# Replacements in a minibinder against a Bacillales tail assembly chaperone

The site on this Bacillales tail assembly chaperone posed a mixed chemical problem. Its helices presented methionine, leucine, isoleucine and tyrosine side chains among both acidic and basic residues, with charged loops nearby. A binder had to cover nonpolar surface without burying charges that lacked partners.

Target sequence: MAILNIKDTEHKAKCAFKFDKWADEKYNDEDKKGNKAGGFMNIYNNLLEFETKYLVAFWDCALAYLGKGKPSLSEIEDAIEERIEEDGDTEKLIKEAFNELTDSGFFKMKAKKYWKNLEILKDTGKDDEEKAENLKMYNMIQESRNAMKE

Starting binder: DFSLRDLRDFLDELDDDDDEDIDIDDLFALYLIFRLFYTLHSGGKTSPRSTAKRIVRIYRALRRRRR

Here is the predicted structure of the unmutated complex.
């Protein structure tokens, strides 16, 4: 369970409908027709790559369920900054956020689909050299995934 | 730099199959693969365009698997 203290109050992350909606509105990939989608995947991918900006995005979305009681973006940023100073780096916070999404009942199947799609790397390529490179890439991606559990 | 939007535009330009809408989950998976290829092979003088061509083959394989 991911928890962030903001102004001396514990706030629990909730990764469900409000997260999904807020992510698609603020952290989306807008298509040619103006459809706003991909917010979850955008945050998920960037957490895997340790992008600190998307740690802020995670908590912005994860606290959307609070409605009027939701801390401001500035308050969230300050709290994250304070935790980073206490922890010494971003590693713990990033792993907590990533695992909260991966293990969320709401997002678990979408995360599983994402990892299943990446399996295409194991047997795609125009020749043996490209196939071997794709397989190495797949193994590196899986190592990054597994490292998030440590 | 080559962004997620650049990748979407590239794939849209390249292919006009029956299903013109790219699945957003596929797009993000392809973007991760693209970034890792580009990062890992940048010392080997791999261009974003050359990396994108590899991504096209993977994209088509994903589409065939989904039907």
């Amino acid at each position: 369970m991911a928890i962030l203290n903001i102004k001396d109050t514990e706030h629990k992350a909730k990764c469900a409908f409000k997260f999904d909606k807020w992510a698609d509105e603020k952290y989306n990939d807008e298509d040619k027709k103006g459809n706003k989608a991909g917010g979850f995947m955008n945050i998920y991918n960037n957490l895997l790559e340790f992008e600190t900006k998307y740690l802020v995005a995670f908590w912005d979305c994860a606290l959307a369920y609070l409605g009027k009681g939701k801390p401001s973006l500035s308050e969230i940023e300050d709290a994250i900054e304070e935790r980073i100073e206490e922890d010494g780096d971003t590693e713990k916070l990033i792993k907590e956020a990533f695992n909260e999404l991966t293990d969320s009942g709401f997002f678990k199947m979408k995360a599983k689909k994402y990892w299943k799609n990446l399996e295409i790397l194991k047997d795609t390529g125009k020749d043996d050299e490209e196939k071997a490179e794709n397989l190495k890439m797949y193994n590196m991606i899986q190592e990054s995934r597994n490292a998030m559990k440590e | 730099d080559f962004s997620l939007r650049d990748l979407r535009d590239f794939l849209d330009e390249l292919d006009d199959d029956d299903d013109e809408d790219i699945d957003i989950d596929d797009l993000f998976a392809l973007y991760l693969i693209f970034r890792l290829f580009y990062t890992l092979h940048s010392g080997g003088k791999t261009s974003p365009r050359s990396t994108a061509k590899r991504i096209v083959r993977i994209y088509r394989a994903l589409r065939r698997r989904r039907r």

The 67-residue binder met the target with three helices, chiefly helix 2. Each step was compared with the baseline, the best design up to that point. Every structure and every reported effect came from computational prediction, not measurement.

## Step 1: R to A at position 5

In models of the complex, R to A at position 5 bound about as favorably as the baseline. In binder helix 1, R5 had made no lasting contact, whereas alanine rested against the target's D31. Binder A29 gained contact with target L118, but binder F28 lost a backbone hydrogen bond to target N45. The starting design remained the baseline.

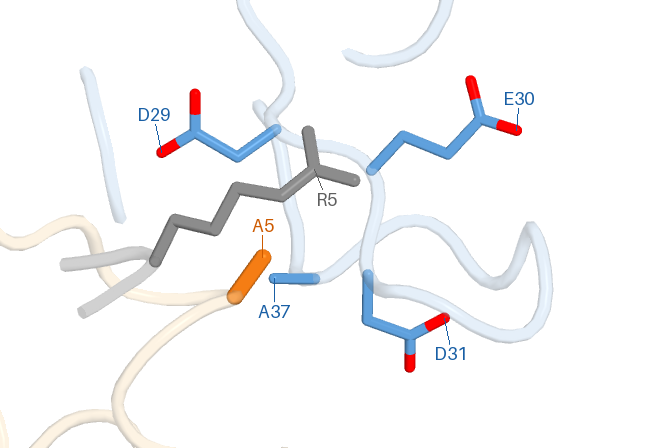
R to A at binder position 5 near target D29, E30 and D31, with the old side chain gray, the new one orange and target residues blue. Only one of the repeated predictions is pictured each time, with dashes for its possible hydrogen bonds; some don't hold up in repeat predictions, and the text doesn't count them.

## Step 2: R to A at position 8

R to A at position 8 was predicted to be binding-neutral and was not kept. The helix 1 arginine had formed a salt bridge with target D29 and touched D31, while alanine only grazed K32. The binder shifted, and its D26 paired with target K113, which may have offset the loss.

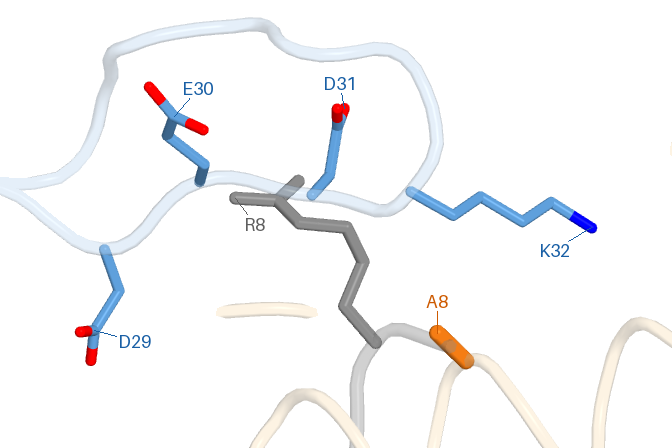
R to A at binder position 8, with target D29, E30, D31 and K32.

## Step 3: R to L at position 8

With R to L at position 8, predicted affinity held steady, leaving the baseline unchanged. Leucine also gave up the bridge to target D29 and merely brushed D31. Binder D26 again paired with target K113. The arginine's bridge thus appeared dispensable, perhaps because surface ion pairs compete with water.

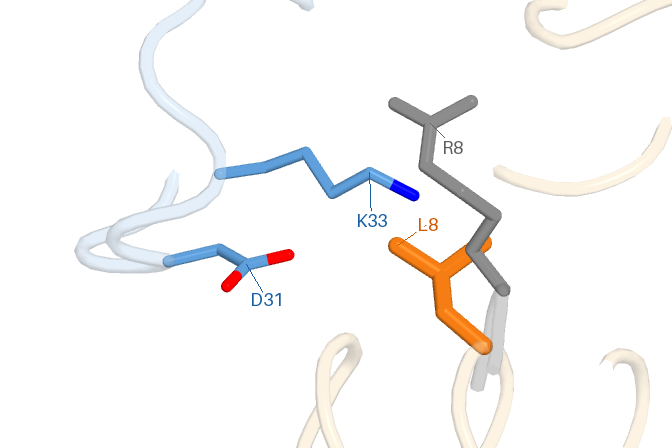
R to L at binder position 8, with the old binder laid onto the new pose and target D31 and K33 drawn.

## Step 4: R to H at position 65

The modelled variant with R to H at position 65 bound about as well as the baseline and was set aside. In helix 3, R65 had hydrogen-bonded to the backbone of target K116. Histidine has less reach, but the variant's pose was too uncertain to show what became of that bond.

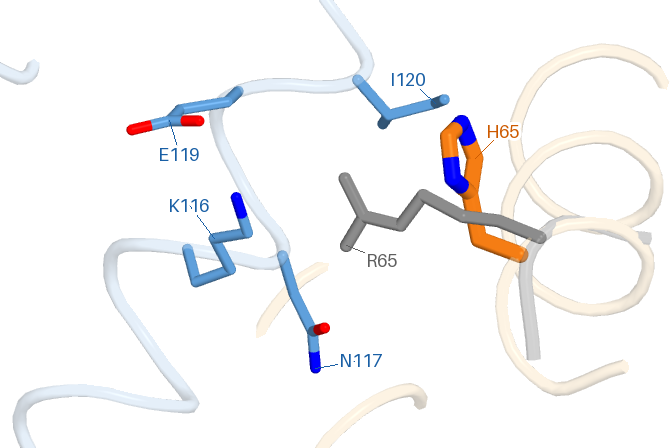
R to H at binder position 65, with target K116, N117, E119 and I120.

## Step 5: L to K at position 4

L to K at position 4 was a predicted loss for binding and was dropped. The helix 1 leucine had lain against target D29. Although lysine could in principle pair with that aspartate, no reliable pose emerged, so contacts could not explain the loss.

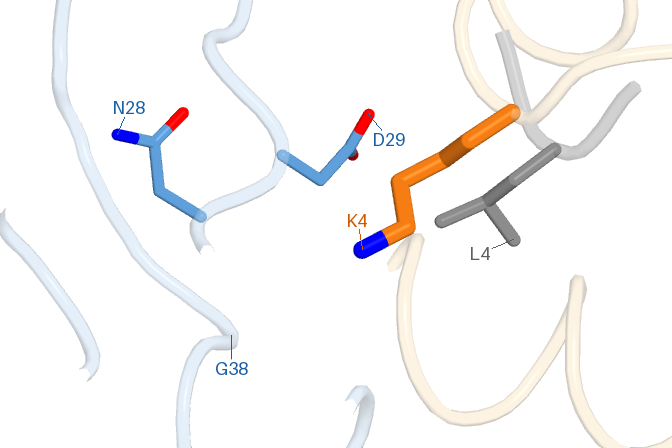
L to K at binder position 4, with the variant laid onto the earlier pose and target N28, D29 and G38 drawn.

## Step 6: I to R at position 24

For I to R at position 24, computed affinity declined, and isoleucine stayed. Early in helix 2, I24 had nestled against target D29 and G38. Glycine leaves backbone exposed for close packing, which a long, charged arginine might suit poorly, though the variant could not be placed with certainty.

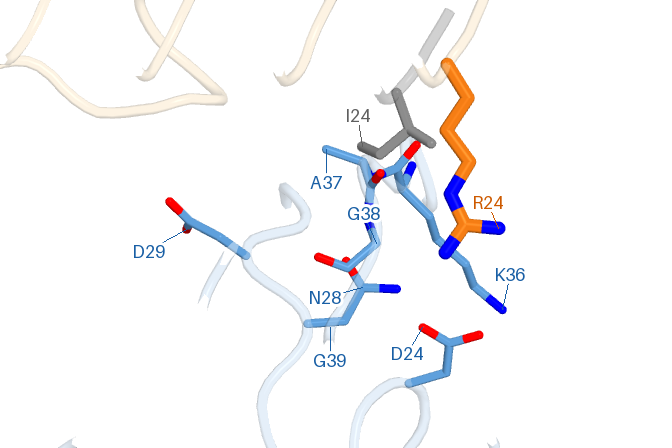
I to R at binder position 24, with target residues including D29, A37 and G38.

## Step 7: L to I at position 36 and R to W at position 66

In the models, L to I at position 36 with R to W at position 66 bound less favorably than the baseline and was discarded. Binder L36, in helix 2, had contacted target M137 and I141, while R66, in helix 3, had sat near the like-charged target K113. Altered branching or added bulk might have interfered, but the pose was unreliable and neither replacement was tested alone.

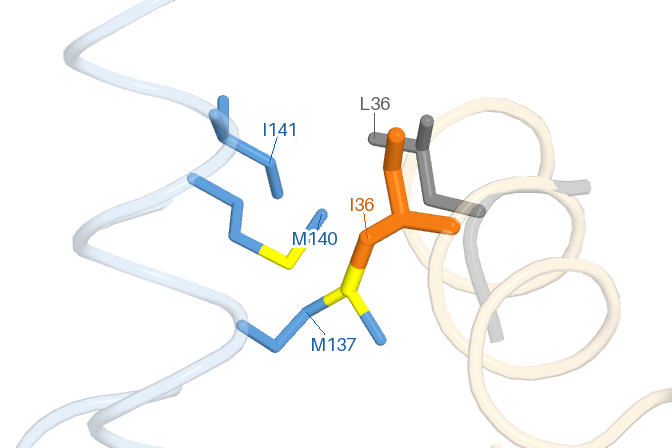
L to I at binder position 36, with target M137, M140 and I141.

## Step 8: L to V at position 4 and H to N at position 41

L to V at position 4 with H to N at position 41 was computed to be binding-neutral and was not adopted. Binder L4 had leaned on target D29, and H41, in helix 2, had just reached target E133. Valine preserved nonpolar character and asparagine remained polar, which might explain the tolerance, although the new contacts were uncertain.

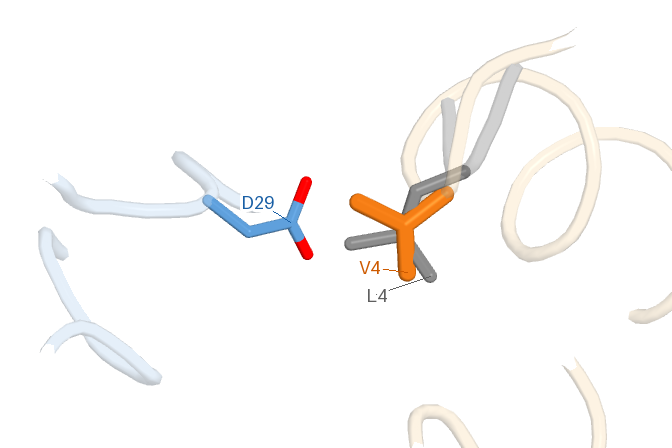
L to V at binder position 4, with target D29.

## Step 9: R to V at position 8 and F to L at position 28

With R to V at position 8 and F to L at position 28, expected affinity held steady, and the baseline stood. Valine made no lasting target contact. In helix 2, F28 had spanned target D29, G38, M41 and N42, whereas the smaller leucine retained only M41. New contacts from binder A29, L32 and I33 may have compensated.

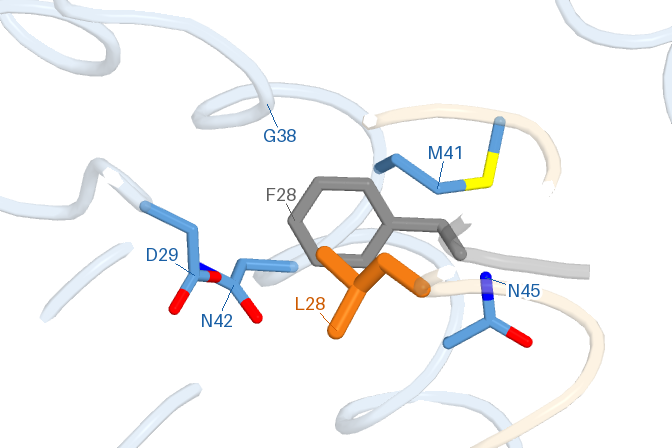
F to L at binder position 28, with target D29, G38, M41, N42 and N45.

## Step 10: L to T at position 62 and R to K at position 66

The variant with L to T at position 62 and R to K at position 66 was modelled to bind less favorably and was dropped. In helix 3, L62 had covered target N117 and I120. Threonine offered less nonpolar surface, and lysine retained the positive charge that had sat near target K113. Without a dependable pose or separate tests, the cause remained open.

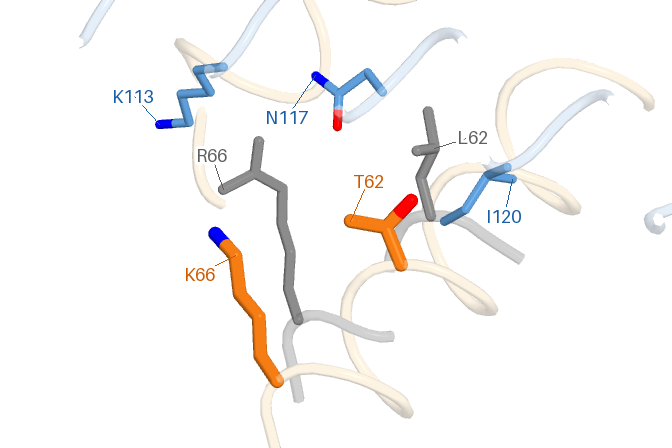
L to T at binder position 62 and R to K at position 66, with target K113, N117 and I120.

## Step 11: L to E at position 4

L to E at position 4 was a predicted loss for binding, so leucine stayed. Glutamate might be repelled by leucine's old neighbor, target D29, but the pose was uncertain and lysine had also fared worse. Since the valine-containing variant was tolerated, a preference for a nonpolar side chain better fitted all three results.

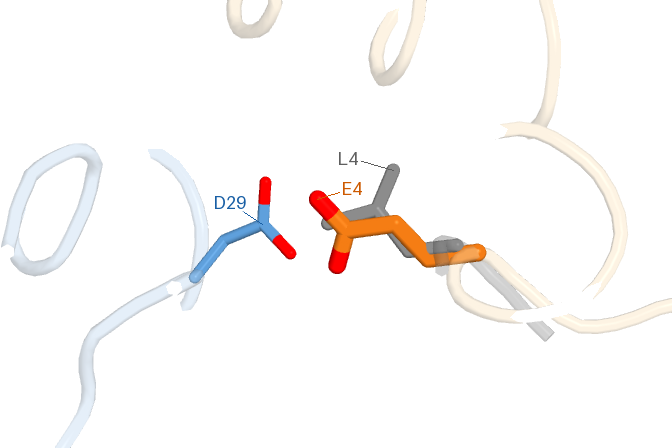
L to E at binder position 4, with the variant laid onto the earlier pose and target D29 drawn.

## Step 12: Y to T at position 31 and F to Y at position 37

For Y to T at position 31 with F to Y at position 37, predicted affinity improved, making this the new baseline. Both sat in helix 2, where position 31 had no lasting target contact before or after. Y37 preserved phenylalanine's contact with target M137 and added a hydrogen bond to N134. An aromatic ring with a polar tip plausibly suited this mixed patch, though neither replacement was isolated.

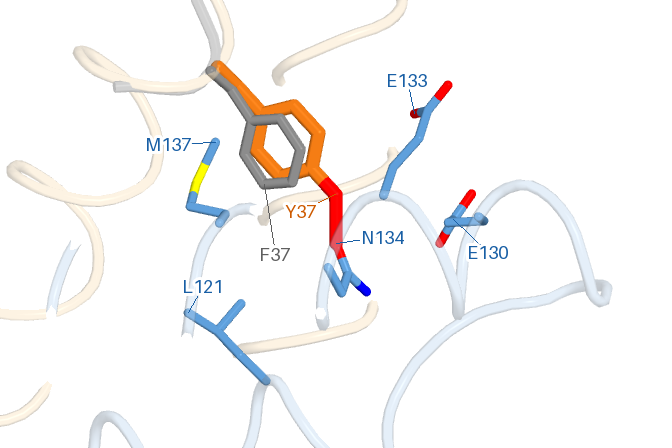
F to Y at binder position 37, with target L121, E130, E133, N134 and M137.

## Step 13: D to E at position 26 and T to R at position 39

In models of the complex, D to E at position 26 with T to R at position 39 bound more favorably and became the baseline. In helix 2, D26 had hydrogen-bonded to target N117, which glutamate only skimmed. T39 had lacked a lasting contact, but the longer arginine formed a salt bridge with target E49, already paired with binder R35. That bridge may have outweighed the lost bond, though the replacements were tested only together.

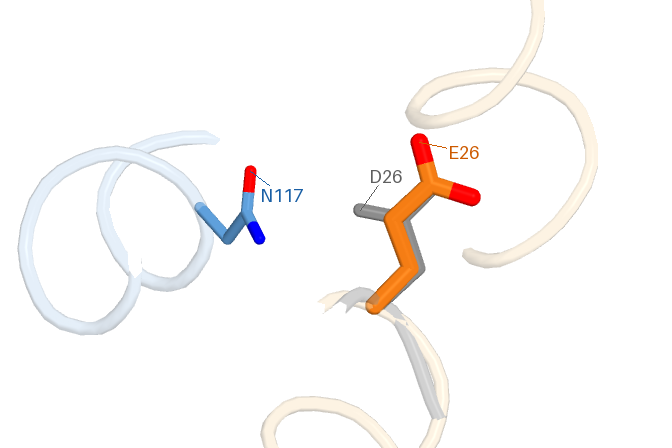
D to E at binder position 26, with target N117.

## Step 14: D to T at position 25

D to T at position 25 was a predicted gain for binding and was carried forward. The helix 2 aspartate had formed a salt bridge with target K113. Threonine instead lay against K113 and Y114 and hydrogen-bonded to N117, including through a backbone contact. Binder I24 and A29 also gained contact with target G38 and Y114, respectively. A methyl and a hydroxyl apparently suited this spot better than a full charge.

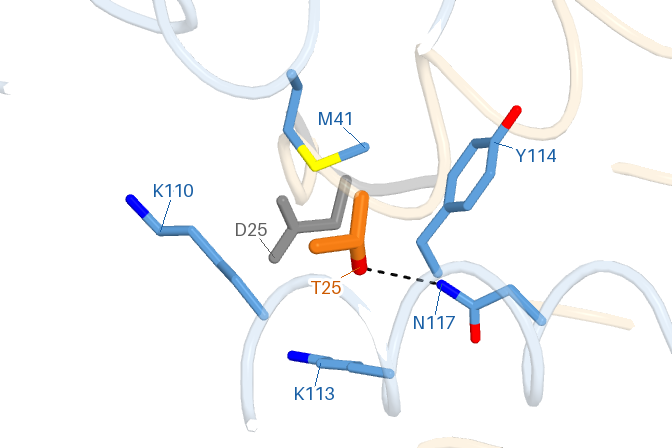
D to T at binder position 25, with target M41, K110, K113, Y114 and N117.

## Step 15: D to P at position 9 and A to E at position 29

With D to P at position 9 and A to E at position 29, computed affinity declined, and both were discarded. Binder D9 had grazed target K32, whereas proline made no lasting contact. Binder A29 had fitted against target Y114 and L118, but glutamate met M41 and Y114 in a shifted pose that lost the bridges to target D29 and K113. Proline could have disturbed helix 1, or glutamate could have placed charge against nonpolar surface.

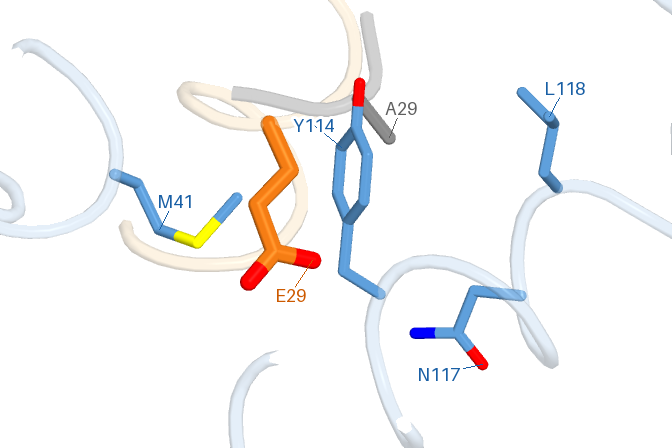
A to E at binder position 29, with target M41, Y114, N117 and L118.

## Step 16: R to L at position 8 and R to N at position 66

The variant with R to L at position 8 and R to N at position 66 was predicted to bind more favorably and became the baseline. Leucine gave up the bridge to target D29 but stayed against D31. Binder R66 by then had no lasting contact, while asparagine hydrogen-bonded to target N117. Leucine alone had been neutral in step 3, which pointed toward asparagine, but the surrounding design had since changed.

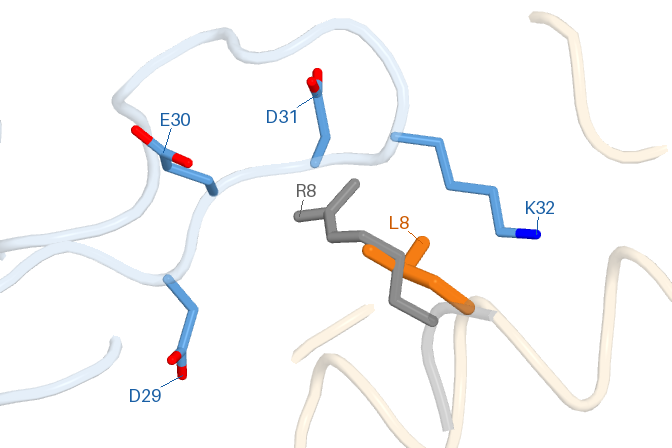
R to L at binder position 8, with target D29, E30, D31 and K32.

## What the predictions favored

The best design combined steps 12, 13, 14 and 16. It was predicted to bind far better than the start, with a confidently modelled interface.

Final binder: DFSLRDLLDFLDELDDDDDEDIDITELFALTLIFRLYYRLHSGGKTSPRSTAKRIVRIYRALRRRNR

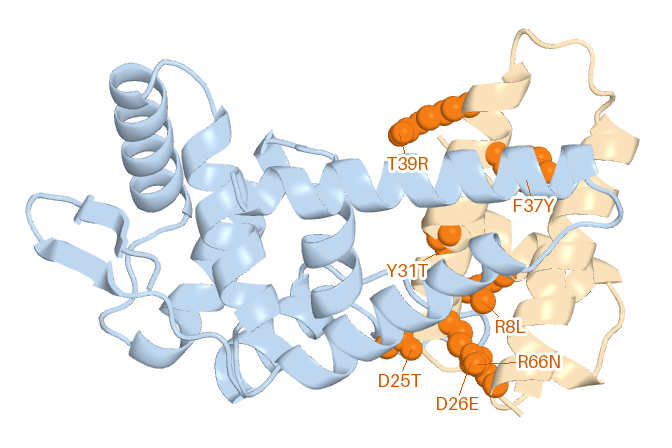
The final complex, with the target pale blue, the binder pale orange and side chains that differ from the start as orange spheres.

The predictions favored a largely nonpolar face on binder helix 2. I24 and F28 covered target M41, a small A29 fitted against Y114 and L118, and L32, I33, L36, Y37 and L40 met the patch formed by target L118, L121, M137 and I141. From helix 3, A61 and L62 covered target I120.

Around this face, the models favored uncharged polar groups near target N117, supplied by binder T25 and N66. Binder arginines faced acidic patches, with R35 and R39 at target E49, R54 and R57 at E130, and R54 also at E133. Only T25 earned a predicted gain on its own, and position 8 did not need a charge.

The clearest things to avoid were either charge at binder position 4 and arginine at 24. Proline at 9, glutamate at 29, isoleucine at 36, threonine at 62, and tryptophan or lysine at 66 warranted more tentative caution, since their predicted losses came only in pairs.